Mutating a nanobody against a HIT domain-containing protein

Target, a HIT domain-containing protein from Lactobacillaceae: MTTSKQTNCPFCDKPANEILLSNYLAVAFNDIHPMAPGHMLIVPRRHCQTLFDATPEEQHAMMDLLSQAKQSLDVQLHPRGYQVFSHVGQIAGQRVDHAHIHLVPVA

Starting nanobody, numbered sequentially along its chain: QVQLQESGGGLVQAGGSLRLSCVASGRSISNDNMVWFRQAPGKERKFVAAIDGGRTHYAESVKGRFTISRDNAKNTVHLQMNSLKPEDTAVYYCHSWDISANEEYWGKGTQVTVSS

Computed backbone of the complex, before any changes:
Amino acid sequence: MTTSKQTNCPFCDKPANEILLSNYLAVAFNDIHPMAPGHMLIVPRRHCQTLFDATPEEQHAMMDLLSQAKQSLDVQLHPRGYQVFSHVGQIAGQRVDHAHIHLVPVA
Amino acid sequence: QVQLQESGGGLVQAGGSLRLSCVASGRSISNDNMVWFRQAPGKERKFVAAIDGGRTHYAESVKGRFTISRDNAKNTVHLQMNSLKPEDTAVYYCHSWDISANEEYWGKGTQVTVSS
């Protein structure tokens, strides 16, 4: 129980050059199957399964990074809006068992 | 080889103070996200405090009592713990995250015991 990562988790194993933003408890990177240009994922550094398994401190760190990611996409893409959501559980559409928030620009 | 070494733990009466230190060797931690975690027996490891650049973050249970700081010249992070309570009893772990390599390092921990 001395590691924050889980074997065979693609988010835990994200190469450093693919991490676009980070802070004390969270990272952000592009979705490899984007719904729209600029589709980003915001995830906790520690492997936990759903947004509700993240600690309050991790959730706060994720919200801070989400705001930073949105500001970056505003400059890059000038979208008219965003979808922000998390799928919790396989039945609700969760495909990777590592908590993540989708940030999807809308033109 | 990157190593983190905690020190400064021990036995203290409730209301007392301790200062923990975490000295890094093998690389500079000046640009790392540095975090203190703690783990009580039979419990999950919990976030205590973080320093990220010049910003600090604290768990609600320690806010106002603990202060994290970084001394880049000595490659060291400190945790000043004041007004200690029995519920602060735990092994305290220093954690370093090297963002540029997406690699993390853990210290071996230092025991803090707060008696009533």
């Amino acid at each position: 129980m001395t590691t924050s990562k889980q074997t065979n988790c693609p988010f835990c194993d994200k190469p450093a050059n693919e991490i676009l933003l980070s802070n004390y408890l969270a990272v952000a990177f592009n979705d490899i199957h984007p719904m729209a240009p600029g589709h980003m994922l915001i995830v906790p550094r520690r492997h936990c399964q759903t947004l509700f398994d993240a600690t309050p401190e991790e959730q706060h760190a994720m919200m801070d990074l989400l705001s930073q990611a949105k500001q970056s996409l505003d400059v890059q893409l000038h979208p008219r809006g965003y979808q922000v959501f998390s799928h919790v559980g396989q039945i609700a559409g969760q495909r990777v068992d590592h908590a993540h928030i989708h940030l999807v620009p809308v033109a | 080889q990157v190593q983190l070494q905690e020190s400064g733990g021990g036995l203290v009466q409730a209301g007392g103070s301790l200062r923990l230190s975490c000295v890094a060797s093998g690389r500079s931690i000046s640009n790392d996200n540095m975090v203190w975690f703690r783990q009580a027996p039979g419990k999950e490891r919990k976030f205590v405090a973080a320093i990220d650049g010049g910003r600090t973050h604290y768990a609600e249970s320690v806010k106002g009592r603990f202060t994290i700081s970084r001394d880049n010249a000595k490659n060291t992070v400190h945790l000043q713990m004041n007004s200690l309570k029995p519920e602060d009893t735990a092994v305290y772990y220093c954690h370093s995250w090297d963002i540029s390599a997406n690699e993390e390092y853990w210290g071996k921990g230092t025991q803090v015991t707060v008696s009533s």

All structures and binding effects here are computed, not measured.

Problem: Do His57Leu in the nanobody's CDR2 and Ser100Trp in its CDR3 strengthen its predicted hold on the target?

Solution: No, predicted binding is far weaker. In the template, meaning the best design so far, His57 rests against target Tyr24, while Ser100 only grazes target Ala16. The candidate cannot be placed on the target with confidence. Losing a ring beside Tyr24 or adding bulk near Ala16 could be responsible, so the template stays.

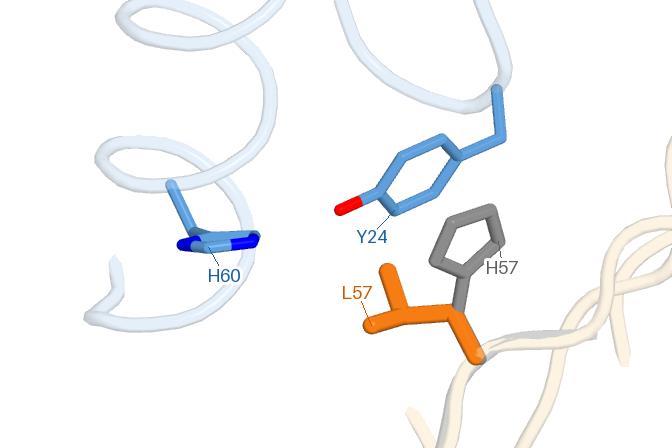
His57Leu near target Tyr24 and His60, overlaid on the template's pose, with the old side chain gray, the new one orange and target residues blue. Each close-up shows one of several predicted models, with close polar atoms joined by dashes; the text follows the consensus of the predictions, so the two can differ.

Problem: Would one anticipate a drop in predicted binding with Asn33Gly and Val35Pro, both in CDR1?

Solution: Yes, binding is predicted to be weaker. Asn33 hydrogen-bonds to the backbone of target Asn23 and leans on target Tyr24, which Val35 just reaches. No reliable pose emerges for the candidate. Glycine removes a side chain and proline restricts the backbone, so either might unsettle this patch. Neither is kept.

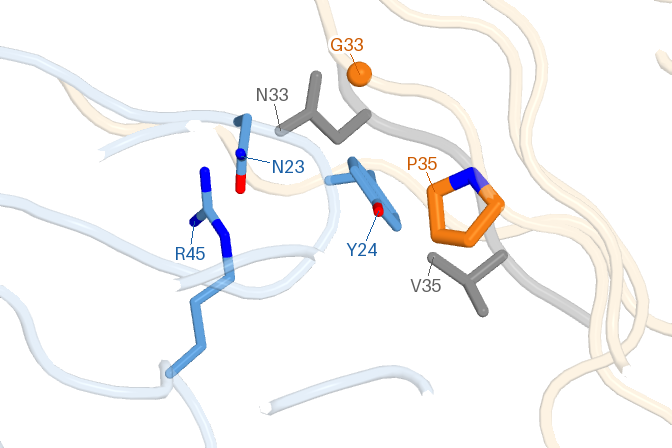
Asn33Gly and Val35Pro with target Asn23, Tyr24 and Arg45.

Problem: Imagine a nanobody that differs from the template only by Asn102Gly in CDR3. How would its predicted affinity compare?

Solution: Its predicted affinity is lower. Asn102 lies against target Ala16 and Ile19, hydrogen-bonds to the backbone of target Lys14, and uses its own backbone to bond to target Lys5. With glycine the pose is uncertain, perhaps because the loop loses side-chain contact and gains flexibility. Asn102 stays.

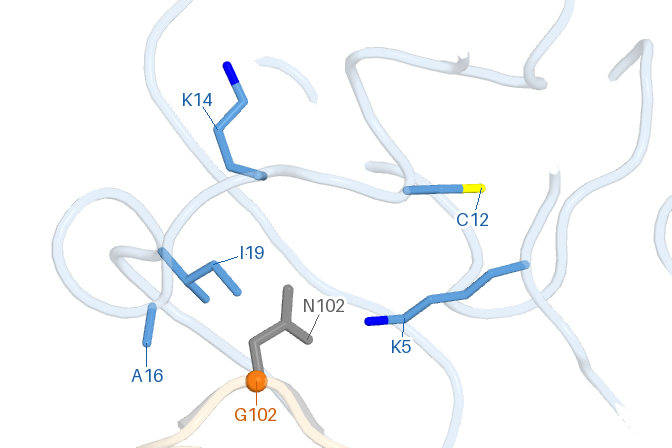
Asn102Gly overlaid on the template's pose, near target Lys5, Lys14, Ala16 and Ile19.

Problem: Is the combination of Asn33Glu, Asn102Gln and Glu104Asp a predicted gain, a loss or neutral?

Solution: A large predicted loss, so the template stands. Asn33 and Asn102 both hydrogen-bond to the target's backbone, and Glu104 in CDR3 bonds to the backbone and side chain of target Ser4. The replacements are polar too, but hydrogen bonds depend on reach, and every length changes. The candidate has no dependable pose, and no single mutation can be blamed.

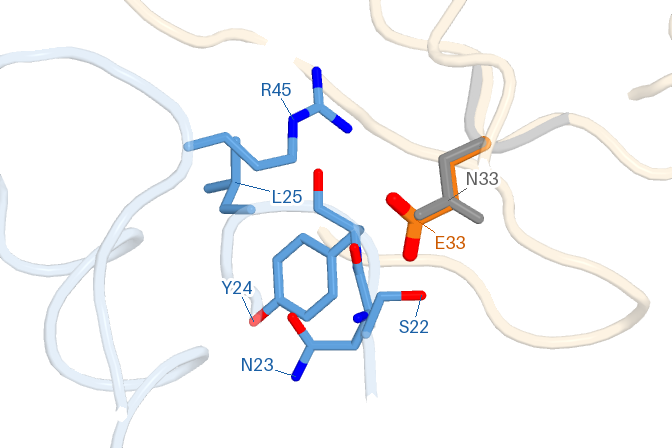
Asn33Glu overlaid on the template's pose, near target Asn23, Tyr24 and Arg45.

Problem: Is Ala50Phe in CDR2 predicted to make the nanobody less sticky toward the target?

Solution: Yes, it is predicted to be much less sticky. Ala50 sets its small methyl group against target Tyr24, and with phenylalanine the complex is no longer modelled convincingly. An aromatic partner for tyrosine sounds attractive, but there is probably too little room here. Alanine is retained.

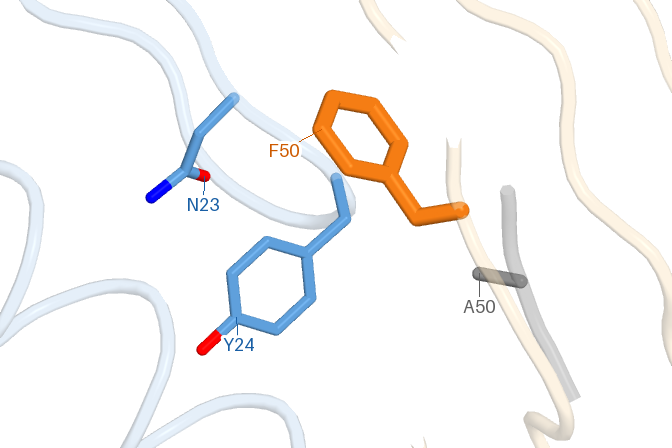
Ala50Phe with target Asn23 and Tyr24.

Problem: How does Ile99Tyr in CDR3 affect the computed thermodynamic favourability of binding?

Solution: Predicted favourability goes down. Ile99 only brushes target Ala16 and Ser22, and the tyrosine candidate lacks a trustworthy pose. There is little contact to lose, so the contacts do not explain the decline. The template is unchanged.

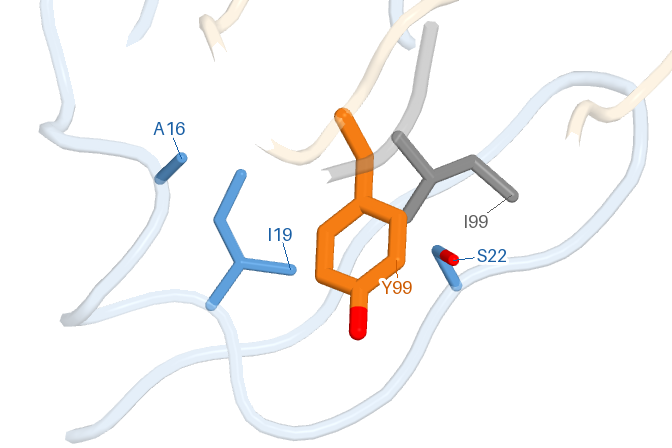
Ile99Tyr with target Ala16, Ile19 and Ser22.

Problem: Do Val35Ile in CDR1 and Ala101Thr in CDR3 strengthen the nanobody's modelled hold?

Solution: Yes, predicted binding is stronger, and both mutations enter the template. Val35 only skims target Tyr24, whereas the longer isoleucine also lightly reaches target Leu25 and Arg45. Thr101 grazes target Ala16 just as alanine does, and the nanobody's Asn33 loses its packing against Tyr24. Slightly better filling of space may help, but these faint contacts do not clearly explain the gain or assign it to either mutation.

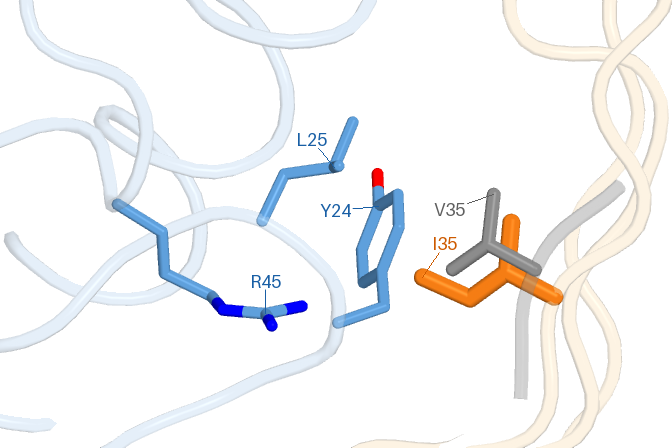
Val35Ile with target Tyr24, Leu25 and Arg45.

Problem: Is a candidate with Asn33Arg, Ser100Thr and Asn102Asp expected to bind less well than the new template?

Solution: Yes, predicted binding is much weaker, and none of the mutations is adopted. Asn33 and Asn102 hydrogen-bond to the backbones of target Asn23 and Lys14, respectively, while Ser100 hardly meets target Ala16. The candidate's placement is unreliable. Arginine might bring an unwelcome positive charge near target Arg45, and aspartate cannot donate a side-chain hydrogen bond as asparagine can, but these effects are not separated.

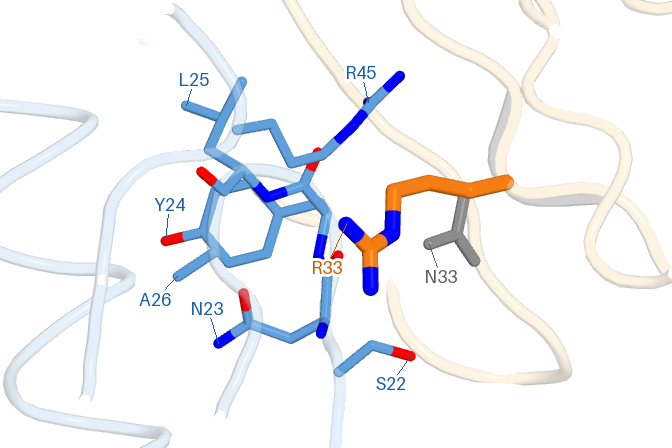
Asn33Arg overlaid on the template's pose, near target Asn23, Tyr24 and Arg45.

Problem: Suppose the template receives Ala59Asn in CDR2, plus Trp97His and Glu104Tyr in CDR3. How would its computed affinity compare?

Solution: Predicted affinity is far lower, so the template remains. Ala59 sits at the edge of target Glu57, and Trp97 covers target Ser22, Val27 and Arg45. In this template, Glu104 forms a salt bridge with that same arginine. No convincing pose is found for the candidate. Losing the negative charge is a plausible cause, though the other mutations may contribute.

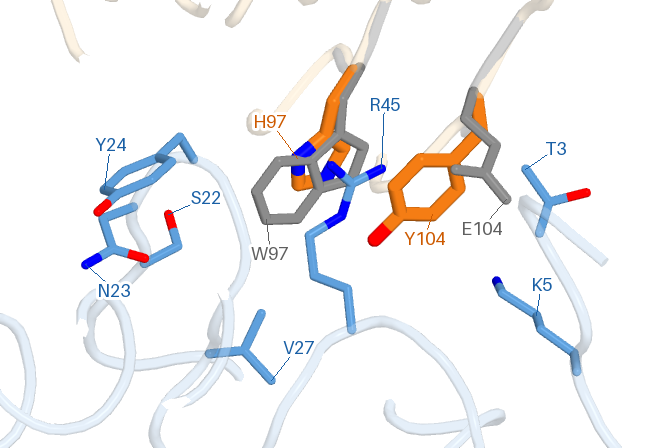
Glu104Tyr and Trp97His overlaid on the template's pose, near target Lys5, Ser22, Val27 and Arg45.

Problem: Should Glu104Leu alone be labelled a gain, a loss or neutral?

Solution: A large predicted loss. Leucine cannot reproduce the salt bridge from Glu104 to target Arg45, and the pose becomes uncertain. Since nothing else is mutated, this is good evidence that glutamate matters here, probably through both charge and reach. It is retained.

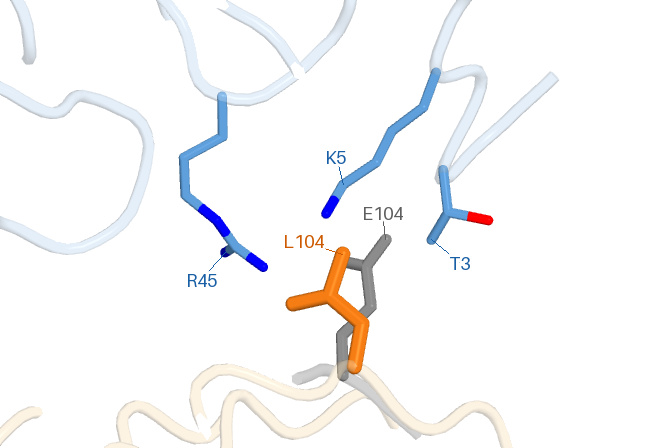
Glu104Leu overlaid on the template's pose, near target Thr3, Lys5 and Arg45.

Problem: With Ile99Tyr and Asn102Leu together, is the nanobody expected to become less sticky?

Solution: No, it is predicted to be about equally sticky. Tyr99 presses against target Ser22 and Asn23, a fuller contact than isoleucine makes. Leu102 keeps target Ala16 but gives up Ile19 and the backbone bond to Lys14. Elsewhere, the nanobody's Asn33 and Ile35 settle against target Tyr24, while Asn33 loses its bond to target Asn23. Added packing may offset the lost hydrogen bonds. The template is not replaced.

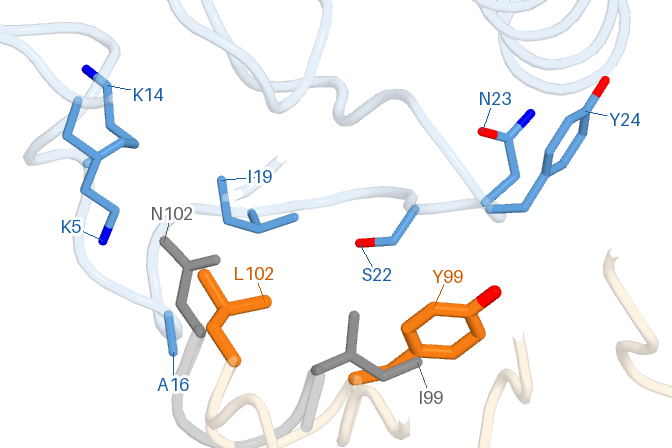
Asn102Leu and Ile99Tyr with target Lys14, Ala16, Ile19, Ser22 and Asn23.

Problem: What do Trp97Tyr and Ile99Tyr do to the modelled favourability of binding?

Solution: Predicted favourability falls sharply, and both are dropped. Trp97 lies against target Ser22, Val27 and Arg45, and Ile99 lightly meets Ser22 as well as Ala16. The double tyrosine has no secure pose. The neighbouring rings might compete for space, but Tyr99 is tolerated in the previous candidate, so its effect appears to depend on context.

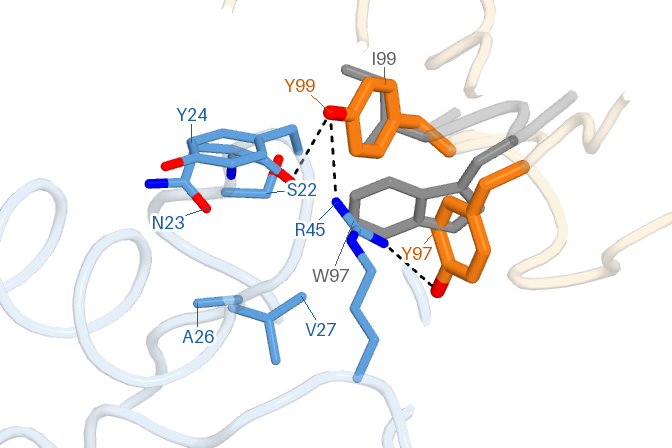
Trp97Tyr and Ile99Tyr with target Ser22, Asn23, Val27 and Arg45.

Problem: Does Thr101Leu in CDR3 tighten the nanobody's predicted grip?

Solution: No, predicted binding stays roughly where it is. Leucine, like threonine, makes only glancing contact with target Ala16. This position seems too peripheral for extra hydrophobic surface to pay off, and Thr101 stays.

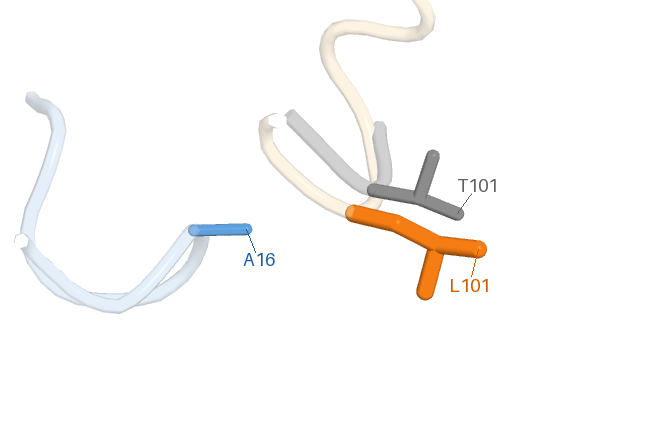
Thr101Leu with target Ala16.

Problem: Would one anticipate poorer predicted binding from Asn33Asp in CDR1 with Asp52His in CDR2?

Solution: No, comparable binding is predicted. Position 33 trades its bond to the backbone of target Asn23 for a salt bridge with target Arg45. Position 52 trades its bond to the backbone of target Tyr24 for packing against Asn23. Meanwhile, the nanobody's His95 loses a hydrogen bond to target Arg45, and Glu104 leaves that arginine for the backbone of target Ser4. The new salt bridge thus appears merely to replace the old one, and the template stays.

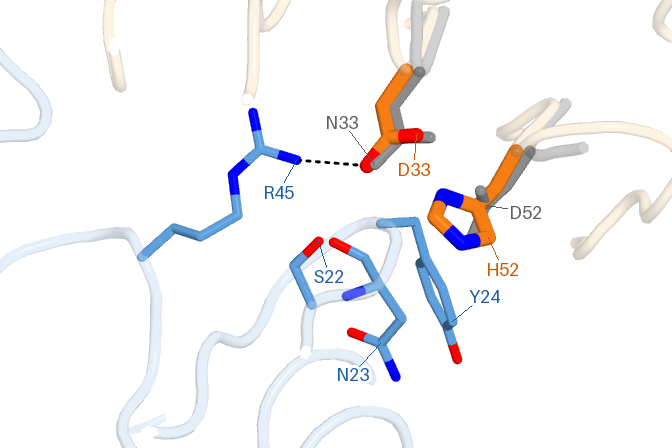
Asn33Asp and Asp52His with target Asn23, Tyr24 and Arg45.

Problem: Picture the template with only Trp97Leu changed. How would its modelled affinity compare?

Solution: Predicted affinity is roughly unchanged. Leucine keeps tryptophan's contact with target Arg45 but not those with Ser22 and Val27. The nanobody's Ile35 gains packing on target Tyr24, and the backbone of its Glu60 bonds to target Glu57. However, its Asn33, His95 and Asn102 lose hydrogen bonds to target Asn23, Arg45 and Lys14, respectively. The large ring seems dispensable, but leucine is not adopted.

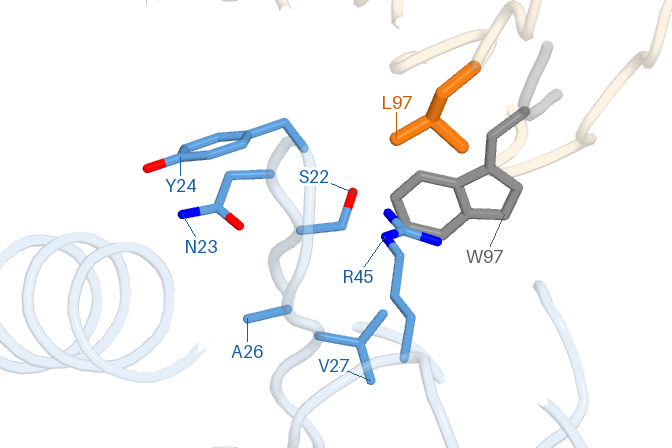
Trp97Leu with target Ser22, Tyr24, Val27 and Arg45.

Problem: Do Asn102Trp and Glu104Asn amount to a gain, a loss or neither?

Solution: A large predicted loss, leaving the template as it is. Asn102 fits against target Ala16 and Ile19 and bonds to the Lys14 backbone, while Glu104 pairs with target Arg45. The candidate cannot be positioned reliably. Tryptophan may crowd its site, but removing the charge at 104 could be enough, judging from Glu104Leu.

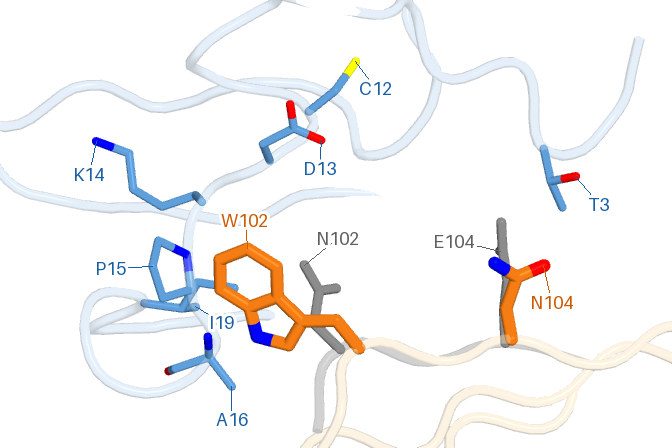
Asn102Trp and Glu104Asn overlaid on the template's pose, near target Thr3, Lys14, Ala16 and Ile19.

Problem: Is Trp97Ile expected to leave the nanobody less sticky toward the target?

Solution: No, it is predicted to be far stickier, and this becomes the template. Like leucine, isoleucine keeps only target Arg45 among tryptophan's partners, brings Ile35 against target Tyr24, and costs the same hydrogen bonds from Asn33, His95 and Asn102. This time the nanobody's Asp52 also nestles against target Asn23 and Tyr24. Since leucine is neutral, smaller size alone cannot be the reason. Isoleucine branches closer to the backbone, which may let the surfaces seat better.

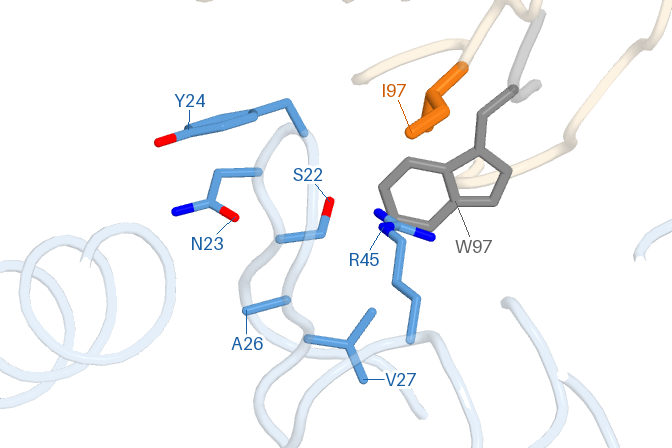
Trp97Ile with target Ser22, Tyr24, Val27 and Arg45.

Problem: How do Asn33Val, Ile35Val and His57Phe together affect the computed favourability of binding?

Solution: Predicted favourability goes up, and all are carried forward. Val33 lies against target Tyr24, where asparagine only skims target residues 22 to 24. Position 35 returns to valine and keeps its Tyr24 contact. Phe57 gives up histidine's hydrogen bond to Tyr24 but still rests on it and also reaches target His60. The nanobody's Asp52 loses its packing and backbone bond at this patch. A more hydrophobic pocket around Tyr24 plausibly outweighs those losses, though no single mutation can take the credit.

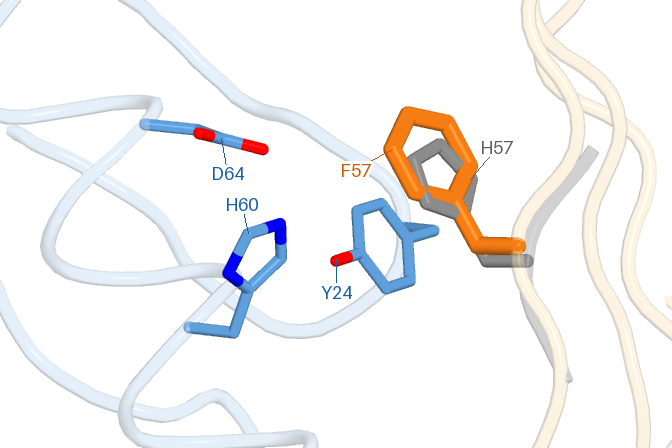
His57Phe with target Tyr24, His60 and Asp64.

Problem: Do Ala50Phe and Ile99Thr strengthen this template's predicted hold on the target?

Solution: No, predicted binding is far weaker, and neither is kept. Phe50 contacts target Tyr24 as alanine does, and Thr99, like isoleucine, just grazes target Ser22. The nanobody's Glu44 gains a salt bridge with target Arg46 and its Ile97 meets Tyr24, while its Glu60 loses the backbone bond to target Glu57. These contacts alone do not explain the drop. Crowding at position 50 would fit the earlier Ala50Phe result, although Thr99 may contribute.

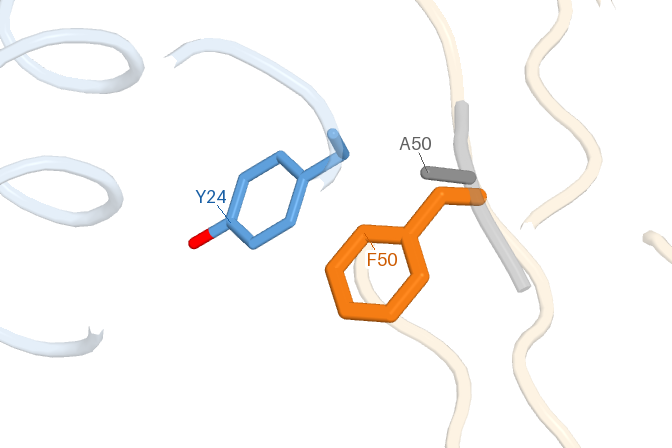
Ala50Phe with target Tyr24.

The best design overall carries Asn33Val, His57Phe, Trp97Ile and Ala101Thr, with position 35 back at valine. It has a confidently modelled interface and is predicted to bind far better than the starting nanobody.

Final sequence: QVQLQESGGGLVQAGGSLRLSCVASGRSISNDVMVWFRQAPGKERKFVAAIDGGRTFYAESVKGRFTISRDNAKNTVHLQMNSLKPEDTAVYYCHSIDISTNEEYWGKGTQVTVSS

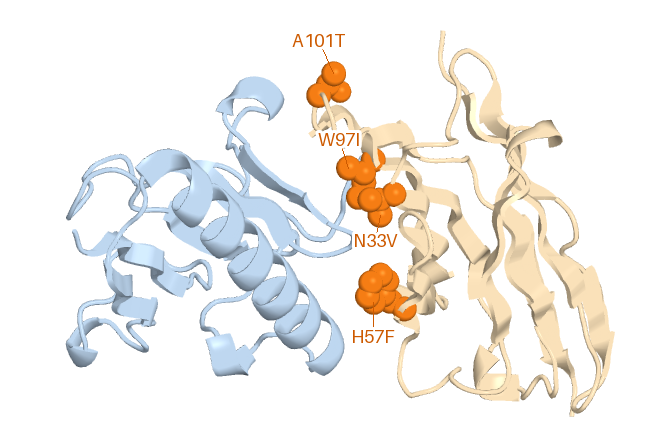
The whole final complex, with the target pale blue, the nanobody pale orange and side chains that differ from the start as orange spheres.

The predictions favor a close-fitting hydrophobic pocket for target Tyr24, built from the nanobody's Val33, Val35, Phe47, Ala50 and Phe57. Position 50 does best kept small, while the ring at 57 also reaches target His60. The framework extends this surface, with Phe37 and Phe47 against target Leu25 and Phe47 against target Glu57.

At target Arg45, the predictions favor isoleucine at nanobody position 97 for packing and glutamate at 104 for a salt bridge. Asparagine suits position 102, where it lies against target Ala16 and Ile19 and hydrogen-bonds to their backbones and to Ser22. The final model also shows the nanobody's Arg55 paired with target Asp64, its Glu60 backbone bonded to target Glu57, and its own Arg45 against target Met1, though no mutation tests these.

The predictions argue against phenylalanine at 50, glycine at 102 and replacing Glu104, since every candidate that alters this glutamate fares far worse. They show no benefit from swapping threonine for leucine at 101, and they suggest that near Tyr24 and Arg45 a well-fitting shape matters more than extra bulk or additional hydrogen bonds.